Substitutions in a minibinder against an Asgard SCP2 domain-containing protein

The target was an SCP2 domain-containing protein from the Asgard group.

Target sequence: MSFKEKLEKTAKKVSMFSNLAGPLIGSILPIANSNVFFNIEDGTGCTMEIRDLNIEIKDGRVEPVSLELSGKETNFLDLINGDRSFASAWVNELVSVKGVKNNLLNALVIGMILSM

Starting binder sequence: NEEETEEQIEQALKLYDKIKELKAKLEEKLENEEEEEIDEEEKEMLKMLLKMLKQALKDFILFLAKYEEVPKEEEN

Predicted structure:
Amino acid sequence: MSFKEKLEKTAKKVSMFSNLAGPLIGSILPIANSNVFFNIEDGTGCTMEIRDLNIEIKDGRVEPVSLELSGKETNFLDLINGDRSFASAWVNELVSVKGVKNNLLNALVIGMILSM
Amino acid sequence: NEEETEEQIEQALKLYDKIKELKAKLEEKLENEEEEEIDEEEKEMLKMLLKMLKQALKDFILFLAKYEEVPKEEEN
Repeated sequence: MSFKEKLEKTAKKVSMFSNLAGPLIGSILPIANSNVFFNIEDGTGCTMEIRDLNIEIKDGRVEPVSLELSGKETNFLDLINGDRSFASAWVNELVSVKGVKNNLLNALVIGMILSM
Repeated sequence: NEEETEEQIEQALKLYDKIKELKAKLEEKLENEEEEEIDEEEKEMLKMLLKMLKQALKDFILFLAKYEEVPKEEEN
């Protein structure tokens, strides 16, 4: 299963949780309202669009992008499969991050989403 | 610039405190599941959310260290 396909499943899961446990997720998820581009170096990238309690995954780069994560698909798969945290991947340079200077909260929330 | 970086770190520390608070609320809700009448689907959802919050707290220091250096204030 591709990273995009797994990310789509995670996005649906988060949207379902928001509908069922809205007060808990509703205090965190909107902090990351933005477009996050996953630049898959050895494949086709995708964009995660976060709008309040809804997450959509689209092919390619869809502006406006506030945060861009770059890396090989296997590194992104390690994140979404739970084999490595986003923080660890960033520290070990398995994934690089652009736009984080003014979007630290977005990055923190993205790491949480990827761990679901 | 340095002012924007400090503002980002300050907001991240506030988020950390919020995550700790939410984790405690979820733990309390799961401890009182009989009194709260939580169905099985909701219980599994809350457990997944709790796992996510625990992971976020674990990785917080690594995240901030990579974002910049260790927190500026030290505990006495």

Every structure and every change in binding described here was computed, not measured.

The A12P variant had a predicted affinity far below that of the starting design, the initial running best. Binder A12, in the first helix, had rested against target L104, and with proline no reliable complex emerged. Proline cannot donate a backbone hydrogen bond, so it probably distorted the helix at this contact.

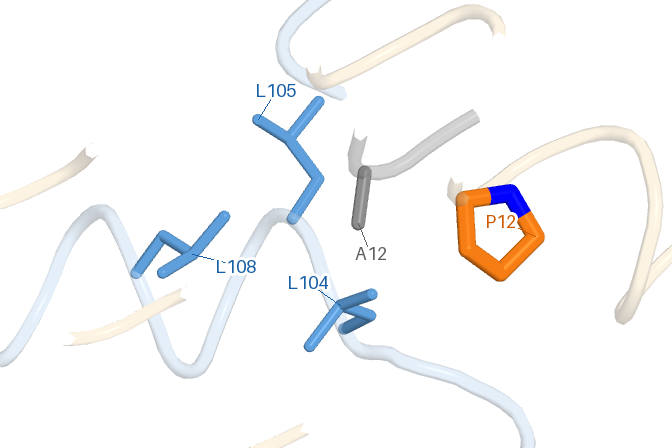
A12P near target L104, L105 and L108, with the old side chain gray, the new one orange and target residues blue. Only one of the repeated predictions is pictured each time, with dashes for its possible hydrogen bonds; the text goes by what most predictions agree on, which may be fewer bonds.

For the L64Q variant, predicted affinity declined sharply. Binder L64, in the second helix, had only grazed target L104, yet the variant could not be placed on the target with confidence. So faint a contact hardly explains the loss; perhaps a nonpolar side chain here helped hold the binder's helices together.

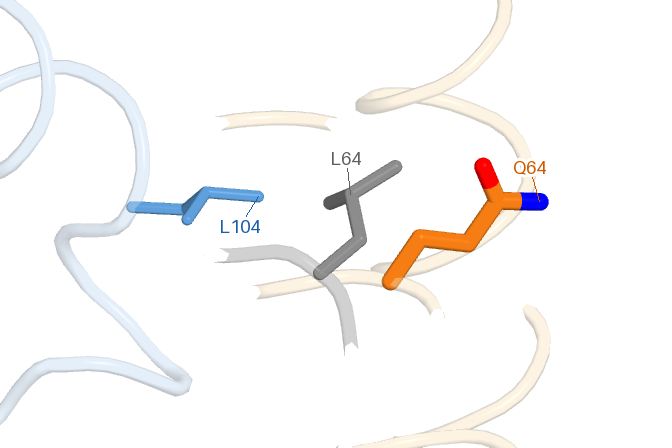
L64Q near target L104.

Our calculations indicated that M48Q was roughly neutral toward complex formation. In the second helix, methionine had lain against target K13 and F17, whereas glutamine just brushed F17. Binder K18 and L49 also lost contacts, with target S27 and I25 respectively. Apparently none of these was essential, and M48 stayed.

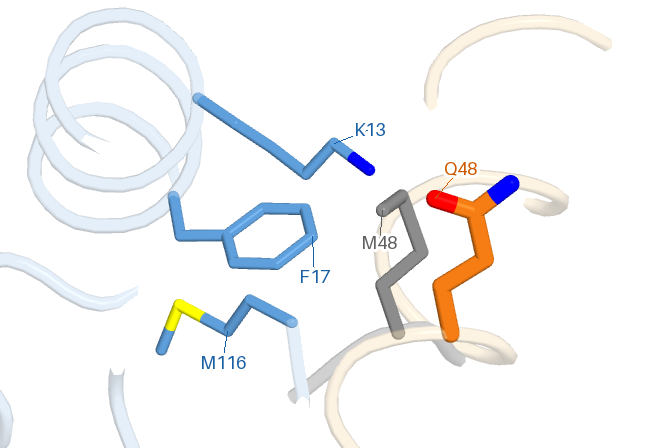
M48Q near target K13, F17 and M116.

With L26F and K66Q together, the binder was predicted to bind far more weakly than the running best. L26 in the first helix had touched target L24, and K66 in the second had lain against target W90 and V91. No dependable pose remained, so crowding by phenylalanine could not be distinguished from the loss of lysine's long aliphatic stem.

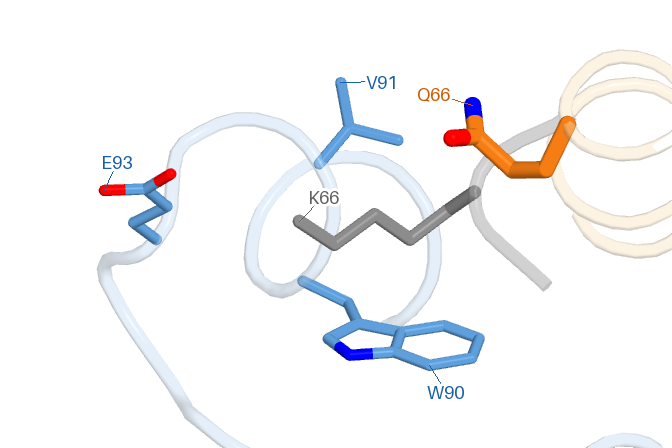
K66Q near target W90, V91 and E93, with the variant laid onto the earlier design's pose.

A variant carrying N1T and F63I performed like the running best in the predictions. Binder F63, in the second helix, had occupied a hydrophobic patch of target F86, A87, W90, L104, A107 and L108. The smaller isoleucine reached only A87, W90 and L108. Meanwhile, the new N-terminal threonine skimmed target K101, and binder Q8 gained a hydrogen bond to the target N103 backbone. An aromatic ring at 63 seemed dispensable, but neither substitution was kept.

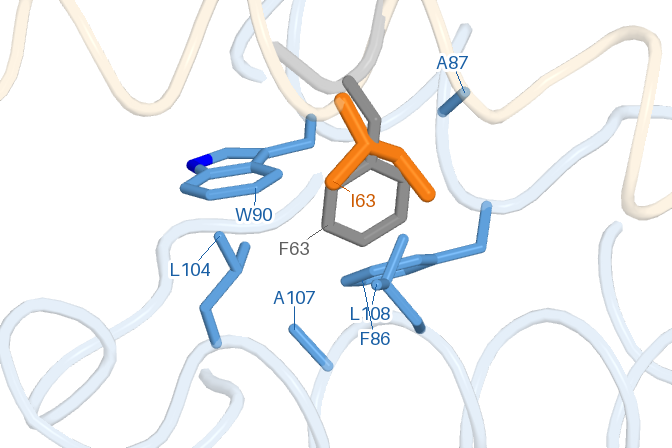
F63I among target F86, A87, W90, L104, A107 and L108.

The predicted effect of Q8T on binding was a large reduction. Q8, in the binder's first helix, had nestled against target N102 and L104 and hydrogen-bonded to the L104 backbone. The variant had no trustworthy pose. Threonine is also polar, but was probably too short to make that bond.

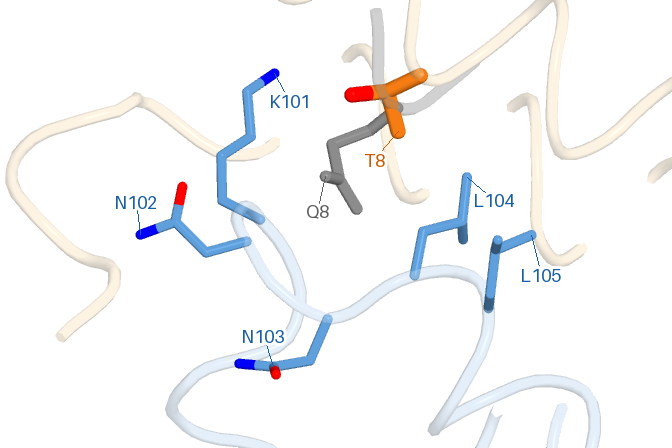
Q8T near target K101 through L105.

F63M improved predicted affinity over the running best and was carried forward. Methionine kept all of phenylalanine's target partners except L104. Binder Q8 again added a hydrogen bond to the target N103 backbone, and binder K18 met target I28. A flexible side chain may have let the binder settle more comfortably than the rigid ring had.

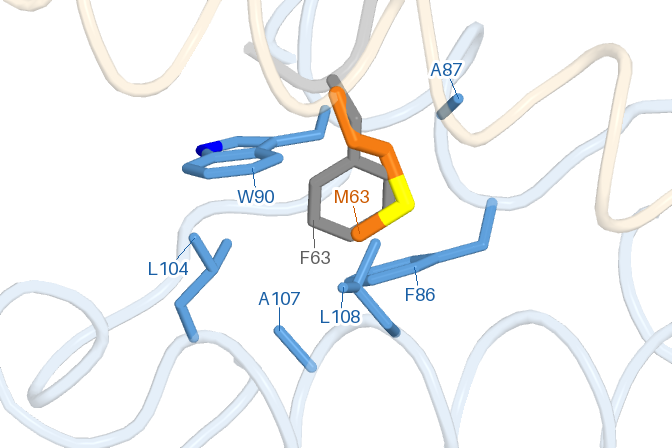
F63M among target F86, A87, W90, L104, A107 and L108.

For the variant combining N1I and Q8R, computed affinity declined. Binder position 1 made no consistent contact either way. Q8 had hydrogen-bonded to the backbone of target N102, N103 and L104, but arginine bonded only to N102. Binder Q11 and L15 also lost hold of target L105 and L108, respectively. Arginine's poorer fit was the likelier cause, although it was not tested alone.

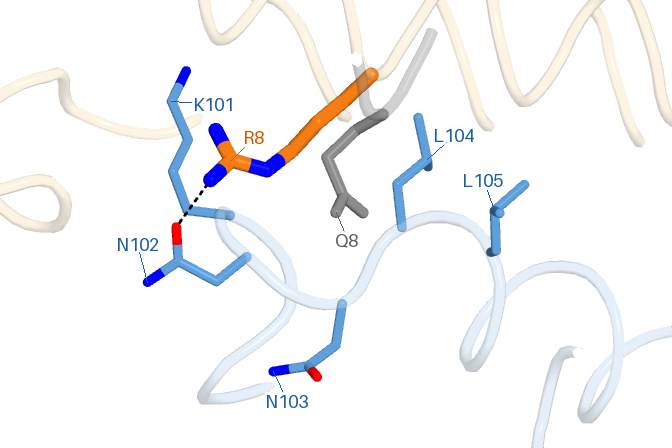
Q8R near target K101 through L105.

Our calculations indicated that Q8M with E42I strongly disfavored complex formation. Position 42, in the binder's second helix, had no lasting target contact before or after. Methionine at 8 still touched target N102 and L104, but the backbone hydrogen bonds vanished. With E42I also present this was not proof, but it suggested that glutamine's amide mattered as well as its length.

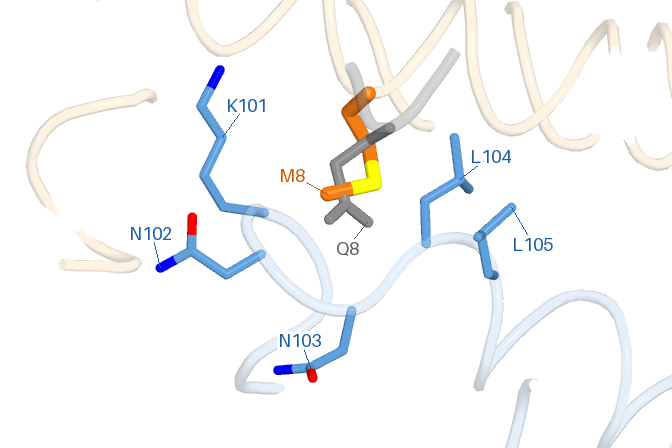
Q8M near target K101 through L105.

With K18Q and L22K, both in the first helix, the binder was expected to bind about as strongly as the running best, which was retained. Position 18 lost its contact with target I28, while lysine at 22 touched target L24 and I28 just as leucine had. Lysine's hydrocarbon stem could presumably stand in for leucine here.

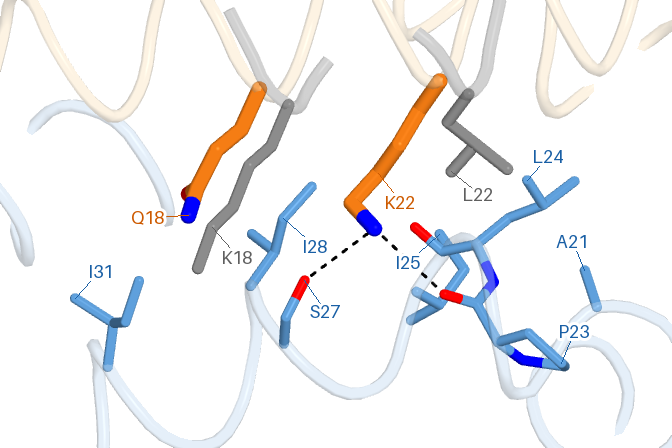
L22K and K18Q near target A21, L24, S27 and I28.

A variant with M52V and L64I, both in the second helix, outperformed the running best in the predictions and replaced it. Valine preserved methionine's contacts with target M112 and M116, while isoleucine gave up the faint touch on target L104. Binder F60 now reached target M112, and in the binder's tail N76 met target G99 and the K72 backbone hydrogen-bonded to target K101. The helix may have seated better, but neither substitution could be credited alone.

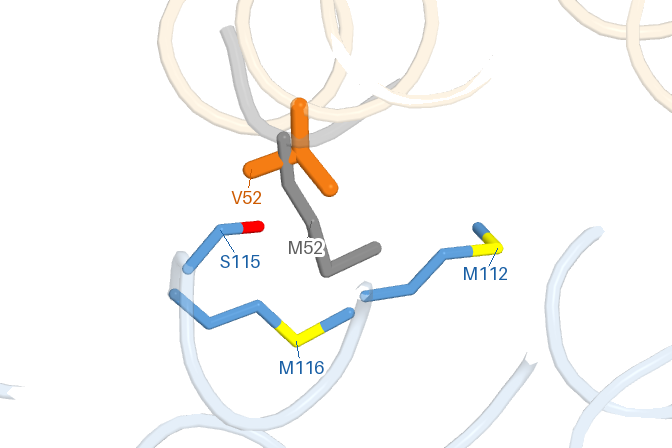
M52V near target M112, S115 and M116.

The computed effect of M45G with D59A was a large reduction in binding. In the second helix, M45 had covered target M16, F17 and L20, and D59 had touched target A87. No convincing complex formed. Glycine removes a hydrophobic side chain and tends to destabilize helices, making it a plausible cause, though D59A may have contributed.

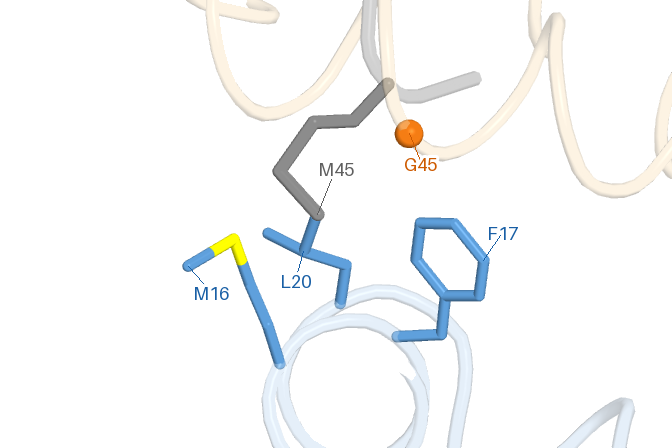
M45G near target M16, F17 and L20.

A24G left predicted affinity about where it was and was not adopted. This position in the binder's first helix made no persistent target contact with either residue, which probably explained the tolerance. In the binder's tail, E75 replaced N76 against target G99.

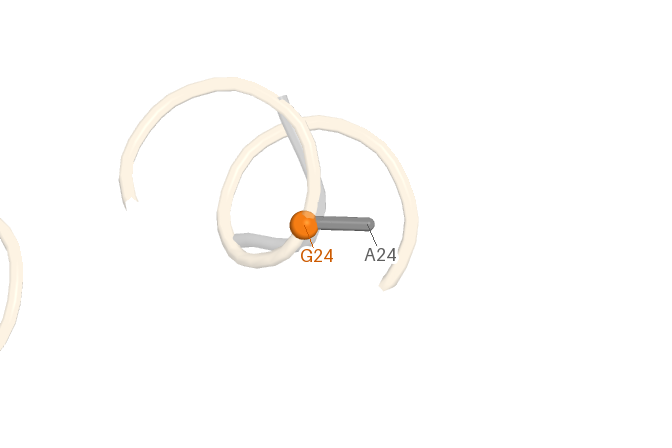
A24G, with no target residue close enough to be drawn.

For the variant with E42N and V70A, predicted affinity held steady, and the running best stood. Binder E42 by then touched target L20, as did the asparagine replacing it. Alanine at 70, in the tail, lost valine's contact with target V100, and the tail's links to target G99 and K101 through N76 and K72 also went. New hydrophobic contacts from binder I19, L46 and L49 may have compensated.

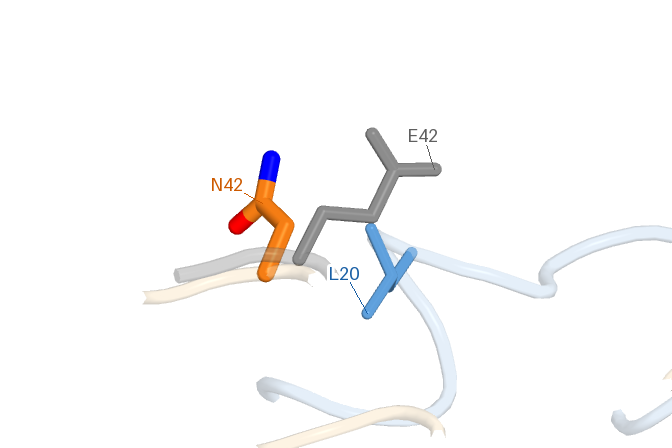
E42N near target L20.

Our calculations indicated that V52M with M63G strongly disfavored complex formation. The restored methionine at 52 touched target M112 and M116, as valine had. Glycine at 63, however, lost target F86 and A107 and only skimmed the rest of that patch. Since earlier designs had accommodated M52, the emptied patch or a loosened helix was the likelier cause.

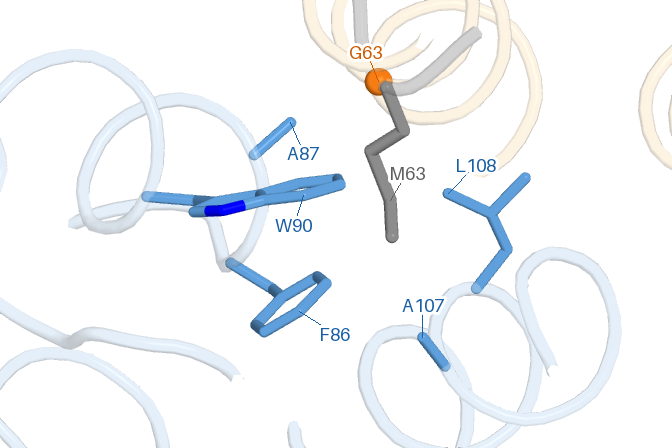
M63G near target F86, A87, W90, A107 and L108.

With M63A, the binder was predicted to bind about as strongly as the running best, so methionine stayed. Alanine touched only target W90, while binder D59 gained a hydrogen bond to the target A87 backbone. Filling the patch was evidently not essential. The glycine variant may therefore have suffered more from backbone flexibility, or from the accompanying V52M, than from lost contacts.

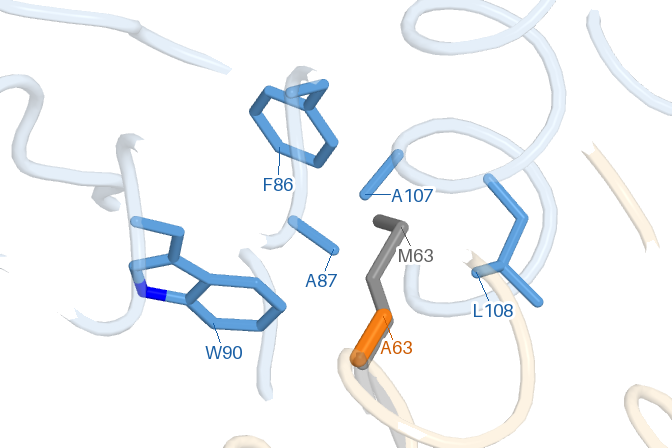
M63A near target F86, A87, W90, A107 and L108.

The variant with M48Q and L62I outperformed the running best in the predictions, and both substitutions were kept. These second-helix positions held their respective partners, target F17 and A87. Elsewhere, binder E21 gained target L24 and binder L49 gained target F17, while contacts with target I28 and M112 were lost. The contacts gave no clear explanation. M48Q had been neutral alone, which hinted at L62I, but that was in a different background.

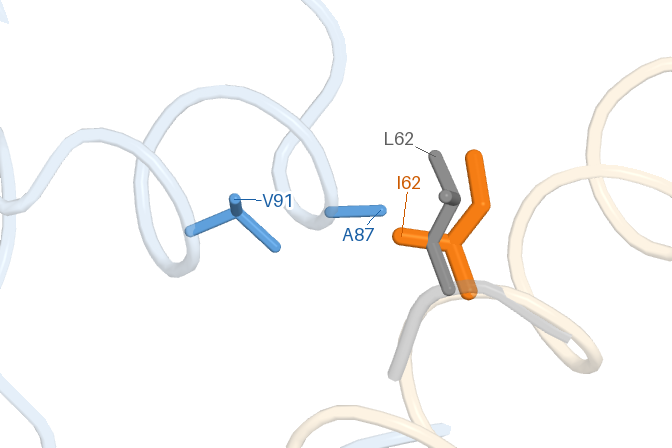
L62I near target A87 and V91.

The predicted effect of D59N with K72Y was neutral, and neither was kept. Asparagine touched target A87 as aspartate had, suggesting that binder position 59 did not need a charge. In the tail, tyrosine made fuller contact with target K101 than lysine had, with no net benefit.

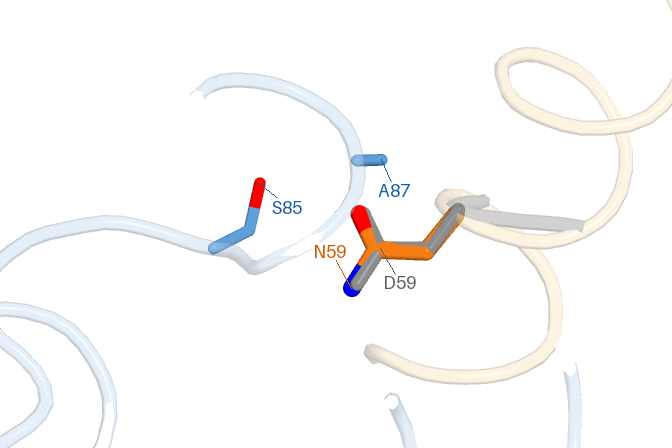
D59N near target S85 and A87.

The best design overall carried M48Q, M52V, L62I, M63M's parent substitution F63M and L64I. Its modelled interface was confident, and it was predicted to bind far better than the starting design.

Final binder sequence: NEEETEEQIEQALKLYDKIKELKAKLEEKLENEEEEEIDEEEKEMLKQLLKVLKQALKDFIIMIAKYEEVPKEEEN

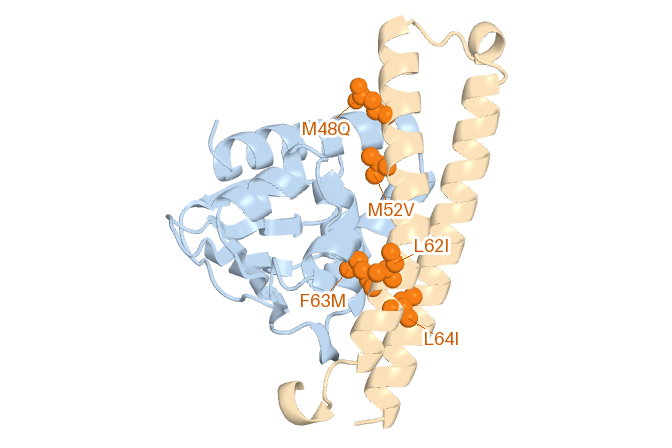
The final complex, with the target pale blue, the binder pale orange and side chains that differ from the start as orange spheres.

The predictions favored two intact helices covering a largely hydrophobic target surface, with a specific polar anchor. That anchor was binder Q8, whose amide reached the target backbone around N102 to L104; every variant replacing it fared worse. Nearby, binder A12 and L15 offered nonpolar contact to target L104, L105 and L108.

Along the binder's second helix, the favored arrangement had M45 against target M16, F17 and L20, valine at 52 by target M116, isoleucine at 62 by target A87, and methionine at 63 in the patch around target W90, although alanine sufficed there. Binder K66 and Y67 extended the interface over target W90, V91 and V100 to L104. Position 64 appeared to need a nonpolar residue despite scarcely meeting the target, whereas 18, 22, 48 and 59 accepted polar replacements.

The predictions argued against proline at 12, glutamine at 64 and giving up the hydrogen bonds of Q8. On the weaker evidence of paired substitutions, they also argued against glycine at 45 or 63 and against combining phenylalanine at 26 with glutamine at 66.